Mutations in a nanobody directed at acetyl-CoA acetyltransferase

The starting design is a 123-residue nanobody (VHH) that the model cannot place with confidence on its target, an acetyl-CoA acetyltransferase from Actinomycetes. All structures and binding effects described here are computed, not measured.

Target sequence: MPQITFTMATACETVDSVYATLSSGTQTMIAKGVRAEALGETSTVHAVLAKLKPLFLSTGNTFADTASKVSDPDMKAALNKLAEAARKEATFSSFAQFRSLESMTAAPEAVLKQKCSQAGSPLQNIE

Starting design: QVQLQESGGGLVQAGGSLRLTCALSERISSILALGWFRQPPGKEREFVASLFWSDGSTHYTDSVKGRFTISRDNAENTLYLQMNSLKTEDTAVYYCAALRILKALGLRIEDYWGQGTQVTVSS

This is the structural model for those sequences.
């Protein structure tokens, strides 16, 4: 009977935990992959991407699930855009493709930062 | 926030040596590359040397090859530029720079710069 609906604070805590996961070691893997790609080390690029793909899929699912549970339409829209971006990233075969998505993720991430700051639950793990 | 602090600049006679040091304010797991740039008097900032953090590979502009050596100390979180056989055209403000990957979805790389250290090579 009761709907599951997140307060903005709960949504922000959930989102922040996703960014905490992204920061704790995955940036080193991304840096390794970017370097390998610049050097033409294709097998290393594919190996790094294979390790990252489950994380991007999980990220996309979490953002989509969170979007379904928030009532704020701007937060919902931003989370859905980020879910789409994360799922798209999971399909990439090169690190150059990630750069093509930067403009798509920056604006929705700014919305998340603004909404969470306004709600008193600022994101701690995003730059 | 990552902060970079250069030191080791000064006045030196042509043919002399200096070692520049760049200290990073914190250990950084997301550094892509570190480098040195310089700005000669009345000219634009130009690339000098770079180092990929992950494997230590290096690049140099042609005018410093064989004279300058970029290196790092992982335990000290420090980048060095050993400058040998200095020439008057090496006179410049030298800047340390870092490229890091930001904590964000997607690939975002930003650069960070120190405030610079003056190197003056007299004849």
């Amino acid at each position: 009977m009761p709907q599951i609906t997140f307060t903005m604070a709960t949504a922000c805590e959930t989102v922040d935990s996703v960014y905490a996961t992204l920061s704790s070691g995955t940036q080193t893997m991304i840096a390794k992959g970017v370097r390998a790609e610049a050097l033409g080390e294709t097998s290393t690029v594919h190996a790094v991407l294979a390790k990252l793909k489950p994380l991007f899929l999980s990220t996309g699912n979490t953002f989509a699930d969170t979007a379904s549970k928030v009532s704020d339409p701007d937060m919902k829209a931003a989370l859905n855009k980020l879910a789409e971006a994360a799922r798209k990233e999971a399909t990439f075969s090169s690190f150059a493709q990630f750069r093509s998505l930067e403009s798509m993720t920056a604006a929705p991430e700014a919305v998340l930062k603004q909404k969470c700051s306004q709600a008193g639950s600022p994101l701690q793990n995003i730059e | 926030q990552v902060q970079l602090q250069e030191s080791g600049g000064g006045l030196v006679q042509a043919g002399g040596s200096l070692r520049l040091t760049c200290a990073l304010s914190e250990r950084i797991s997301s550094i892509l590359a570190l480098g040195w740039f310089r700005q000669p008097p009345g000219k634009e900032r130009e690339f000098v040397a770079s180092l990929f953090w992950s494997d230590g590979s290096t690049h140099y502009t042609d005018s410093v090859k064989g004279r300058f050596t970029i290196s790092r100390d992982n335990a000290e979180n420090t980048l060095y530029l050993q400058m040998n056989s200095l020439k008057t055209e090496d006179t410049a403000v030298y800047y340390c720079a870092a490229l890091r990957i930001l904590k964000a979805l997607g690939l975002r790389i930003e650069d960070y710069w120190g405030q610079g250290t003056q190197v003056t090579v007299s004849s």

Numbering is sequential along each chain and follows no antibody scheme. Each variant is built on, and compared with, the best design so far, called the reference.

The first variant combines F to Y at position 52, in CDR2, with A to G at position 104, in CDR3. Neither original residue has assignable contacts. The pair makes the nanobody more likely to bind, by the model, and is kept. Y52 lies against target R35, while G104 grazes target Y19, E109 and I126. Glycine may let the loop fit more closely, but the two contributions cannot be separated.

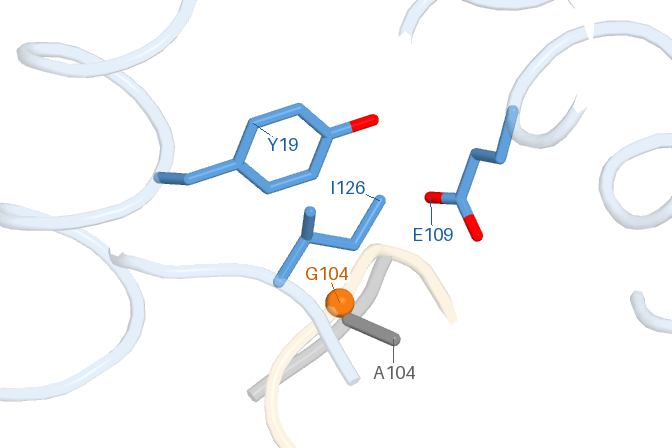
A to G at position 104 near target Y19, E109 and I126, with the old side chain gray, the new one orange and target residues blue. Here and below, any dashes link polar atoms that lie close in one sampled model; a bond that most other predictions lack is treated as absent in the text.

Next comes S to F at position 54, where the CDR2 serine has no consistent partner. Predicted affinity rises, and F54 joins the reference. Its ring rests on target T28, A31, K32 and R35, along one face of a helix, probably covering the alanine and the nonpolar parts of its neighbours.

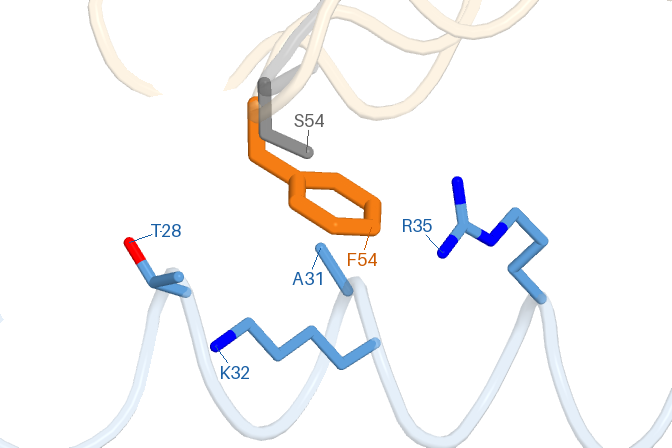
S to F at position 54, with target T28, A31, K32 and R35.

G to N at position 106 alters a CDR3 residue whose backbone hydrogen-bonds to target E89. The modelled interaction is essentially unchanged, so glycine stays. Asparagine keeps that bond and adds one to target T105. Binder L107 gains contact with target I30, but binder L105 loses its packing on target T105, and these changes may cancel.

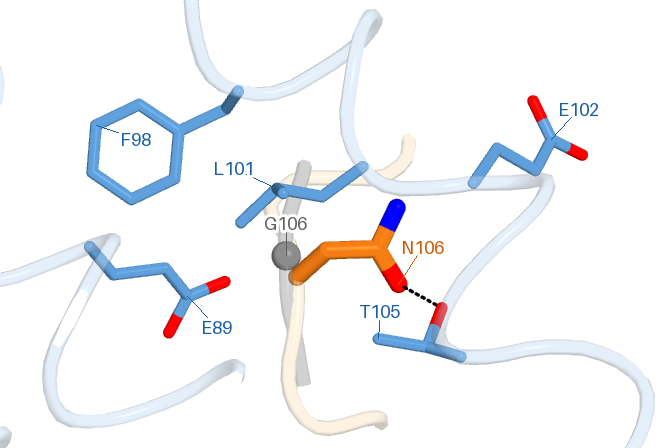
G to N at position 106, with target E89, F98, L101, E102 and T105.

Another variant pairs F to E at position 54 with L to I at position 102. The phenylalanine covers target T28, A31, K32 and R35, and the CDR3 leucine touches target E127. The result is a predicted loss, and neither mutation is kept. I102 still meets E127, but E54 reaches only T28. Binder R108 trades its hydrogen bond to the target E127 backbone for a salt bridge with target E102. Lost helix coverage is a plausible cause, though it is not isolated here.

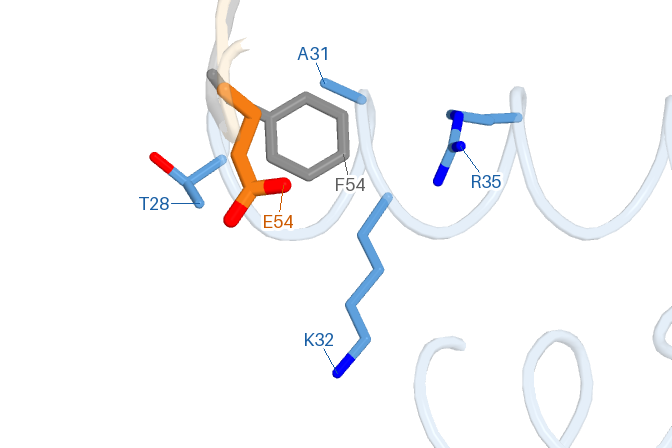
F to E at position 54, with target T28, A31, K32 and R35.

Y to R at position 52 is then combined with G to A at position 104. In the reference, the tyrosine leans on target R35 and the glycine skims target Y19, L22, E109 and I126. By the model, this variant is far less likely to bind, and it is dropped. It has no reliable placement. Arginine may be repelled by R35, and alanine, also present in the unplaced starting design, may hinder the loop's fit; either or both could be responsible.

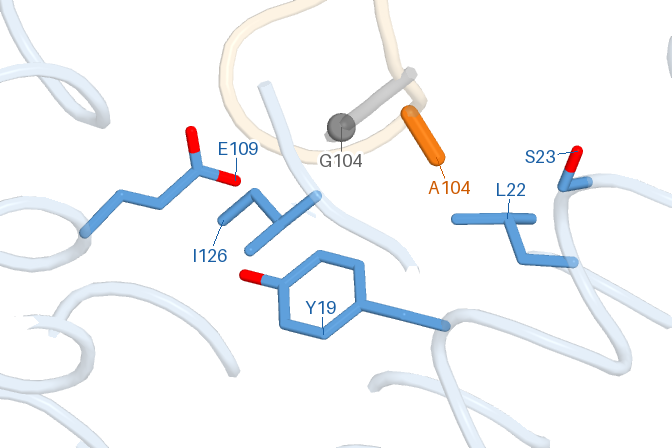
G to A at position 104, laid onto the earlier design's pose, with target Y19, L22, S23, E109 and I126.

On its own, F to I at position 54 replaces the ring spanning target T28, A31, K32 and R35. The modelled interaction gets weaker, and F54 remains. Isoleucine holds T28 and A31 but misses K32 and R35, suggesting that this site rewards the reach of the ring as well as its hydrophobicity.

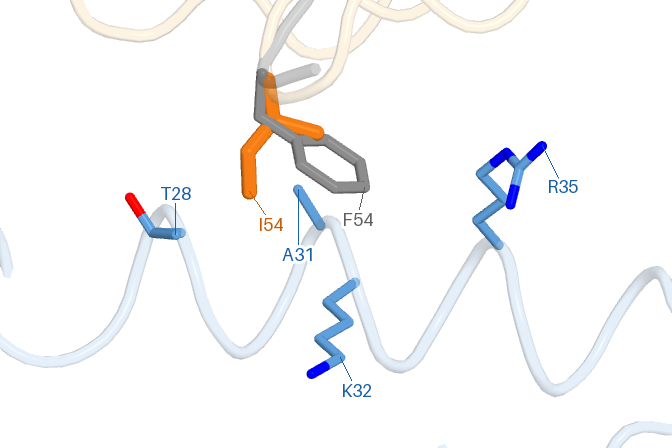
F to I at position 54, with target T28, A31, K32 and R35.

G to W at position 104 puts an indole where glycine lightly brushes target Y19, L22, E109 and I126. Predicted affinity falls, so the reference stands. Tryptophan contacts target L22, S23, Q27 and I30, binder K103 gains bonds to target T105 and E109, and binder L105 meets target Y19. However, binder R100 loses its salt bridge to target E127, and binder L102 and K103 lose their packing on target E127 and N125, respectively. The added bulk seems to draw CDR3 away from the target's C-terminal loop.

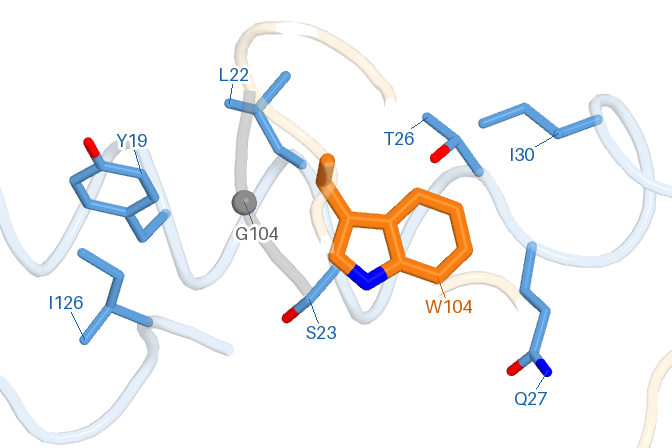
G to W at position 104, with target Y19, L22, S23, T26, Q27, I30 and I126.

F to G at position 54 and L to Y at position 102 together replace the ring on the target's T28 to R35 stretch and the leucine beside target E127. A large predicted loss follows, and both are discarded. The model no longer settles on a pose. Because an earlier design could be placed with serine at 54, removing the ring may not be the whole explanation; glycine's flexibility or tyrosine's bulk could contribute.

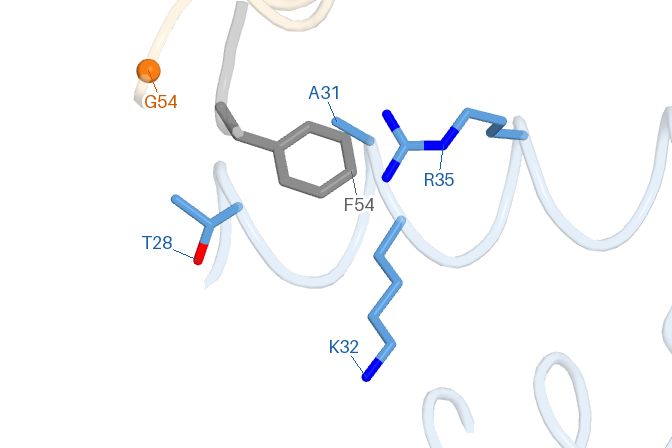
F to G at position 54, with target T28, A31, K32 and R35.

The following variant carries L to I at position 32, in CDR1, and L to F at position 99, in CDR3. L32 touches target A31, whereas L99 has no persistent target contact. The modelled interface improves, and both mutations are carried forward. I32 still sits on A31 and F99 finds no steady partner, so the contacts neither explain the gain nor assign it to one mutation.

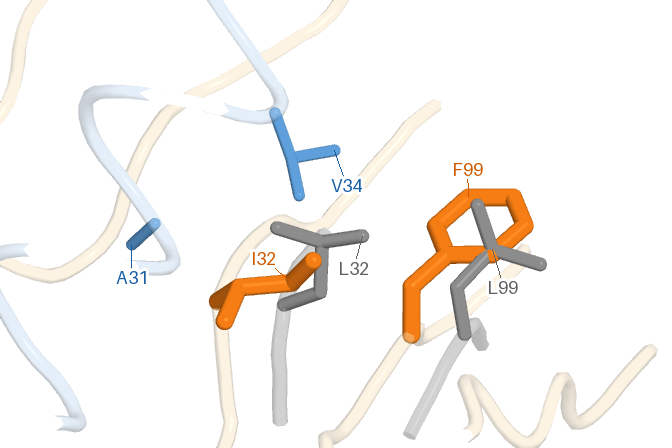
L to I at position 32 and L to F at position 99, with target A31 and V34.

G to E at position 104 introduces a charge where glycine now grazes target Y19, E109, N125 and I126. This weakens the modelled interaction, and glycine is retained. Glutamate lies against target L22, S23 and I30 and hydrogen-bonds to Q27, while binder I109 reaches target V34. Binder K103 again turns to target T105 and E109, giving up its packing on target N125 and I126 and its backbone pairing with E127. As with tryptophan, new helix contacts apparently fail to repay a looser hold on the terminal loop.

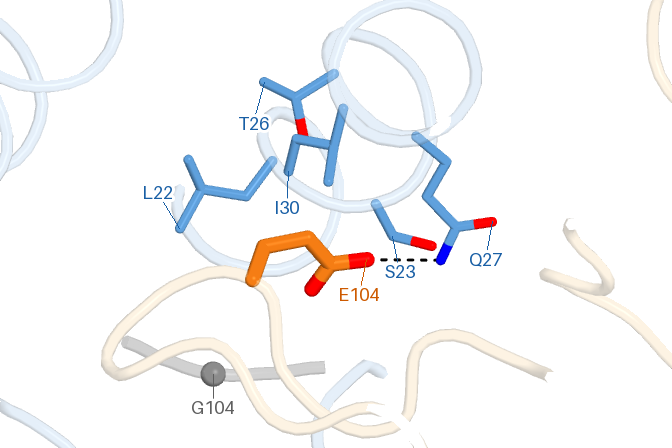
G to E at position 104, with the old binder laid onto the new pose beside target L22, S23, T26, Q27 and I30.

R to K at position 100 exchanges the basic CDR3 residue that forms a salt bridge with target E127. The outcome is a predicted loss, leaving arginine in place. Lysine also makes the bridge, so the contacts do not account for the difference. Arginine's flat guanidinium group may simply pair better with the carboxylate.

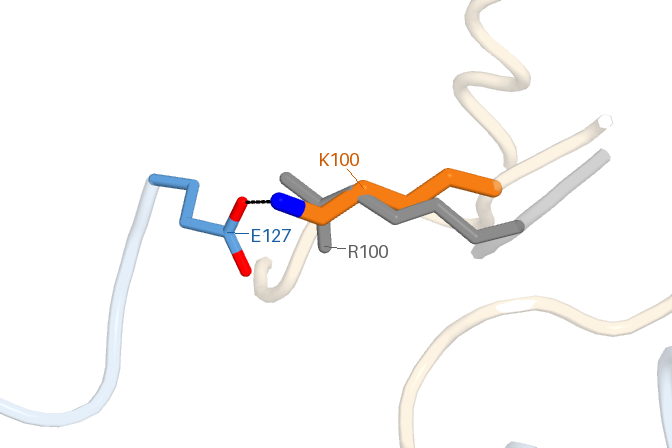
R to K at position 100, with target E127.

I to L at position 101 moves the branch point of a CDR3 side chain resting on target I30. The modelled interaction gets stronger, and this variant becomes the reference. Leucine touches target Q27 as well as I30, and binder I109 gains contact with target V34. Branching farther from the backbone probably suits this helix surface better.

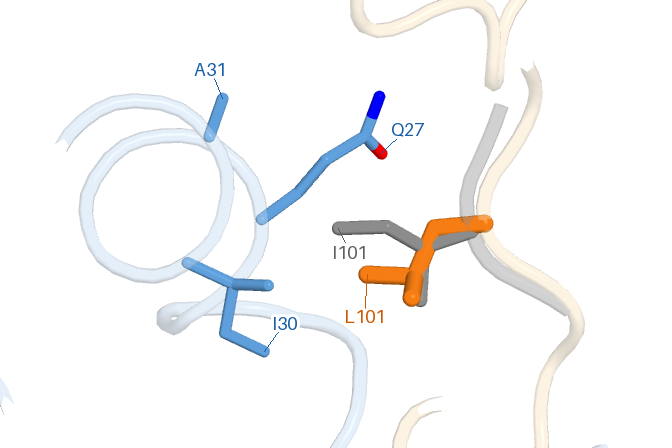
I to L at position 101, with target Q27, I30 and A31.

Y to M at position 52 replaces the ring lying against target R35. Predicted affinity falls sharply, and tyrosine stays. Methionine contacts target A31 and R35, but binder F54 loses its packing on R35, binder D55 its salt bridge to R35, and binder H59 its contact with target L39. Tyrosine may therefore hold R35 and CDR2 in an arrangement on which its neighbours depend.

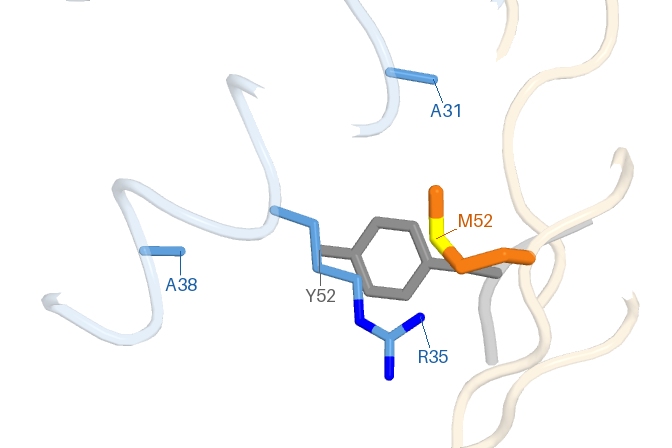
Y to M at position 52, with target A31, R35 and A38.

W to V at position 53 shrinks a CDR2 residue with no regular contact on the target. The mutation brings a predicted gain and is kept. Valine has no steady partner either, but the backbone of binder S29 now hydrogen-bonds to target Q27. The effect is presumably indirect, with the smaller side chain perhaps letting CDR1 settle closer.

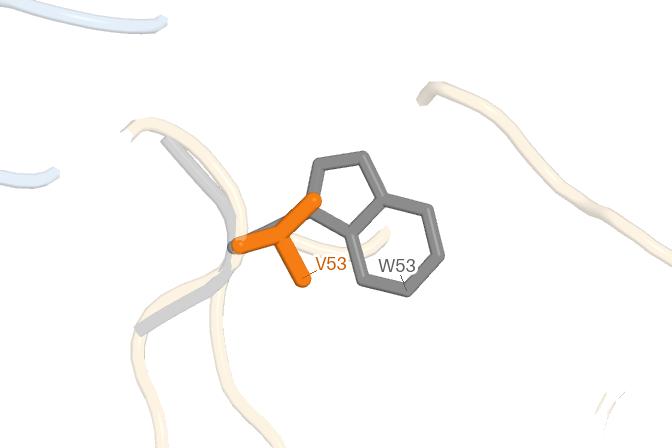
W to V at position 53, with no target residue near enough to be drawn.

L to N at position 101 places an amide where the binder's leucine meets target Q27 and I30. The modelled interface deteriorates markedly, and leucine is retained. Asparagine only brushes those residues. Binder S29 and I32 lose their contacts with target Q27, and binder I109 leaves target V34. A nonpolar side chain here seems to support both CDR1 and CDR3 against the helix.

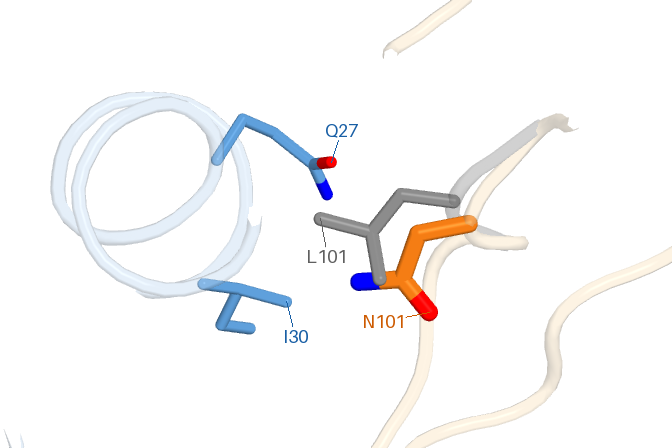
L to N at position 101, with target Q27 and I30.

The best design overall carries I32, Y52, V53, F54, F99, L101 and G104 in place of the starting residues. By the model, it has a confident interface and is far more likely to bind than the start.

Final design: QVQLQESGGGLVQAGGSLRLTCALSERISSIIALGWFRQPPGKEREFVASLYVFDGSTHYTDSVKGRFTISRDNAENTLYLQMNSLKTEDTAVYYCAAFRLLKGLGLRIEDYWGQGTQVTVSS

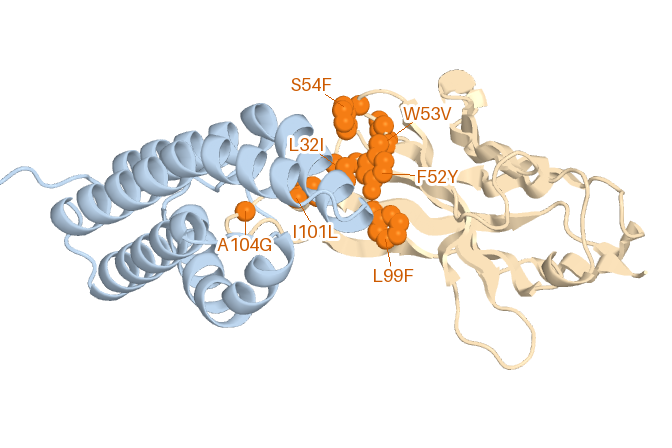
The final complex, with the target pale blue, the binder pale orange and side chains that differ from the start as orange spheres.

The predictions favor a binder that covers the target's helical face from Q27 to L39 while holding its terminal loop, N125 to E127. In CDR2 they favor aromatic rings, Y52 and F54, around target R35, which also bonds to binder D55 and S57. In CDR3 they favor leucine at 101 against target Q27 and I30, arginine at 100 for target E127, and glycine at 104, which appears to keep binder K103 on the terminal loop. Binder L105 adds nonpolar packing around target L82, A85 and A86, as does binder L107 on target I30, F95 and F98, although neither is varied here. Valine is preferred to tryptophan at 53, apparently indirectly.

The predictions disfavor smaller or acidic replacements for the ring at 54, methionine at 52, lysine at 100 and polar asparagine at 101. They also disfavor bulky or acidic residues at 104, which add contacts of their own while loosening those with the terminal loop.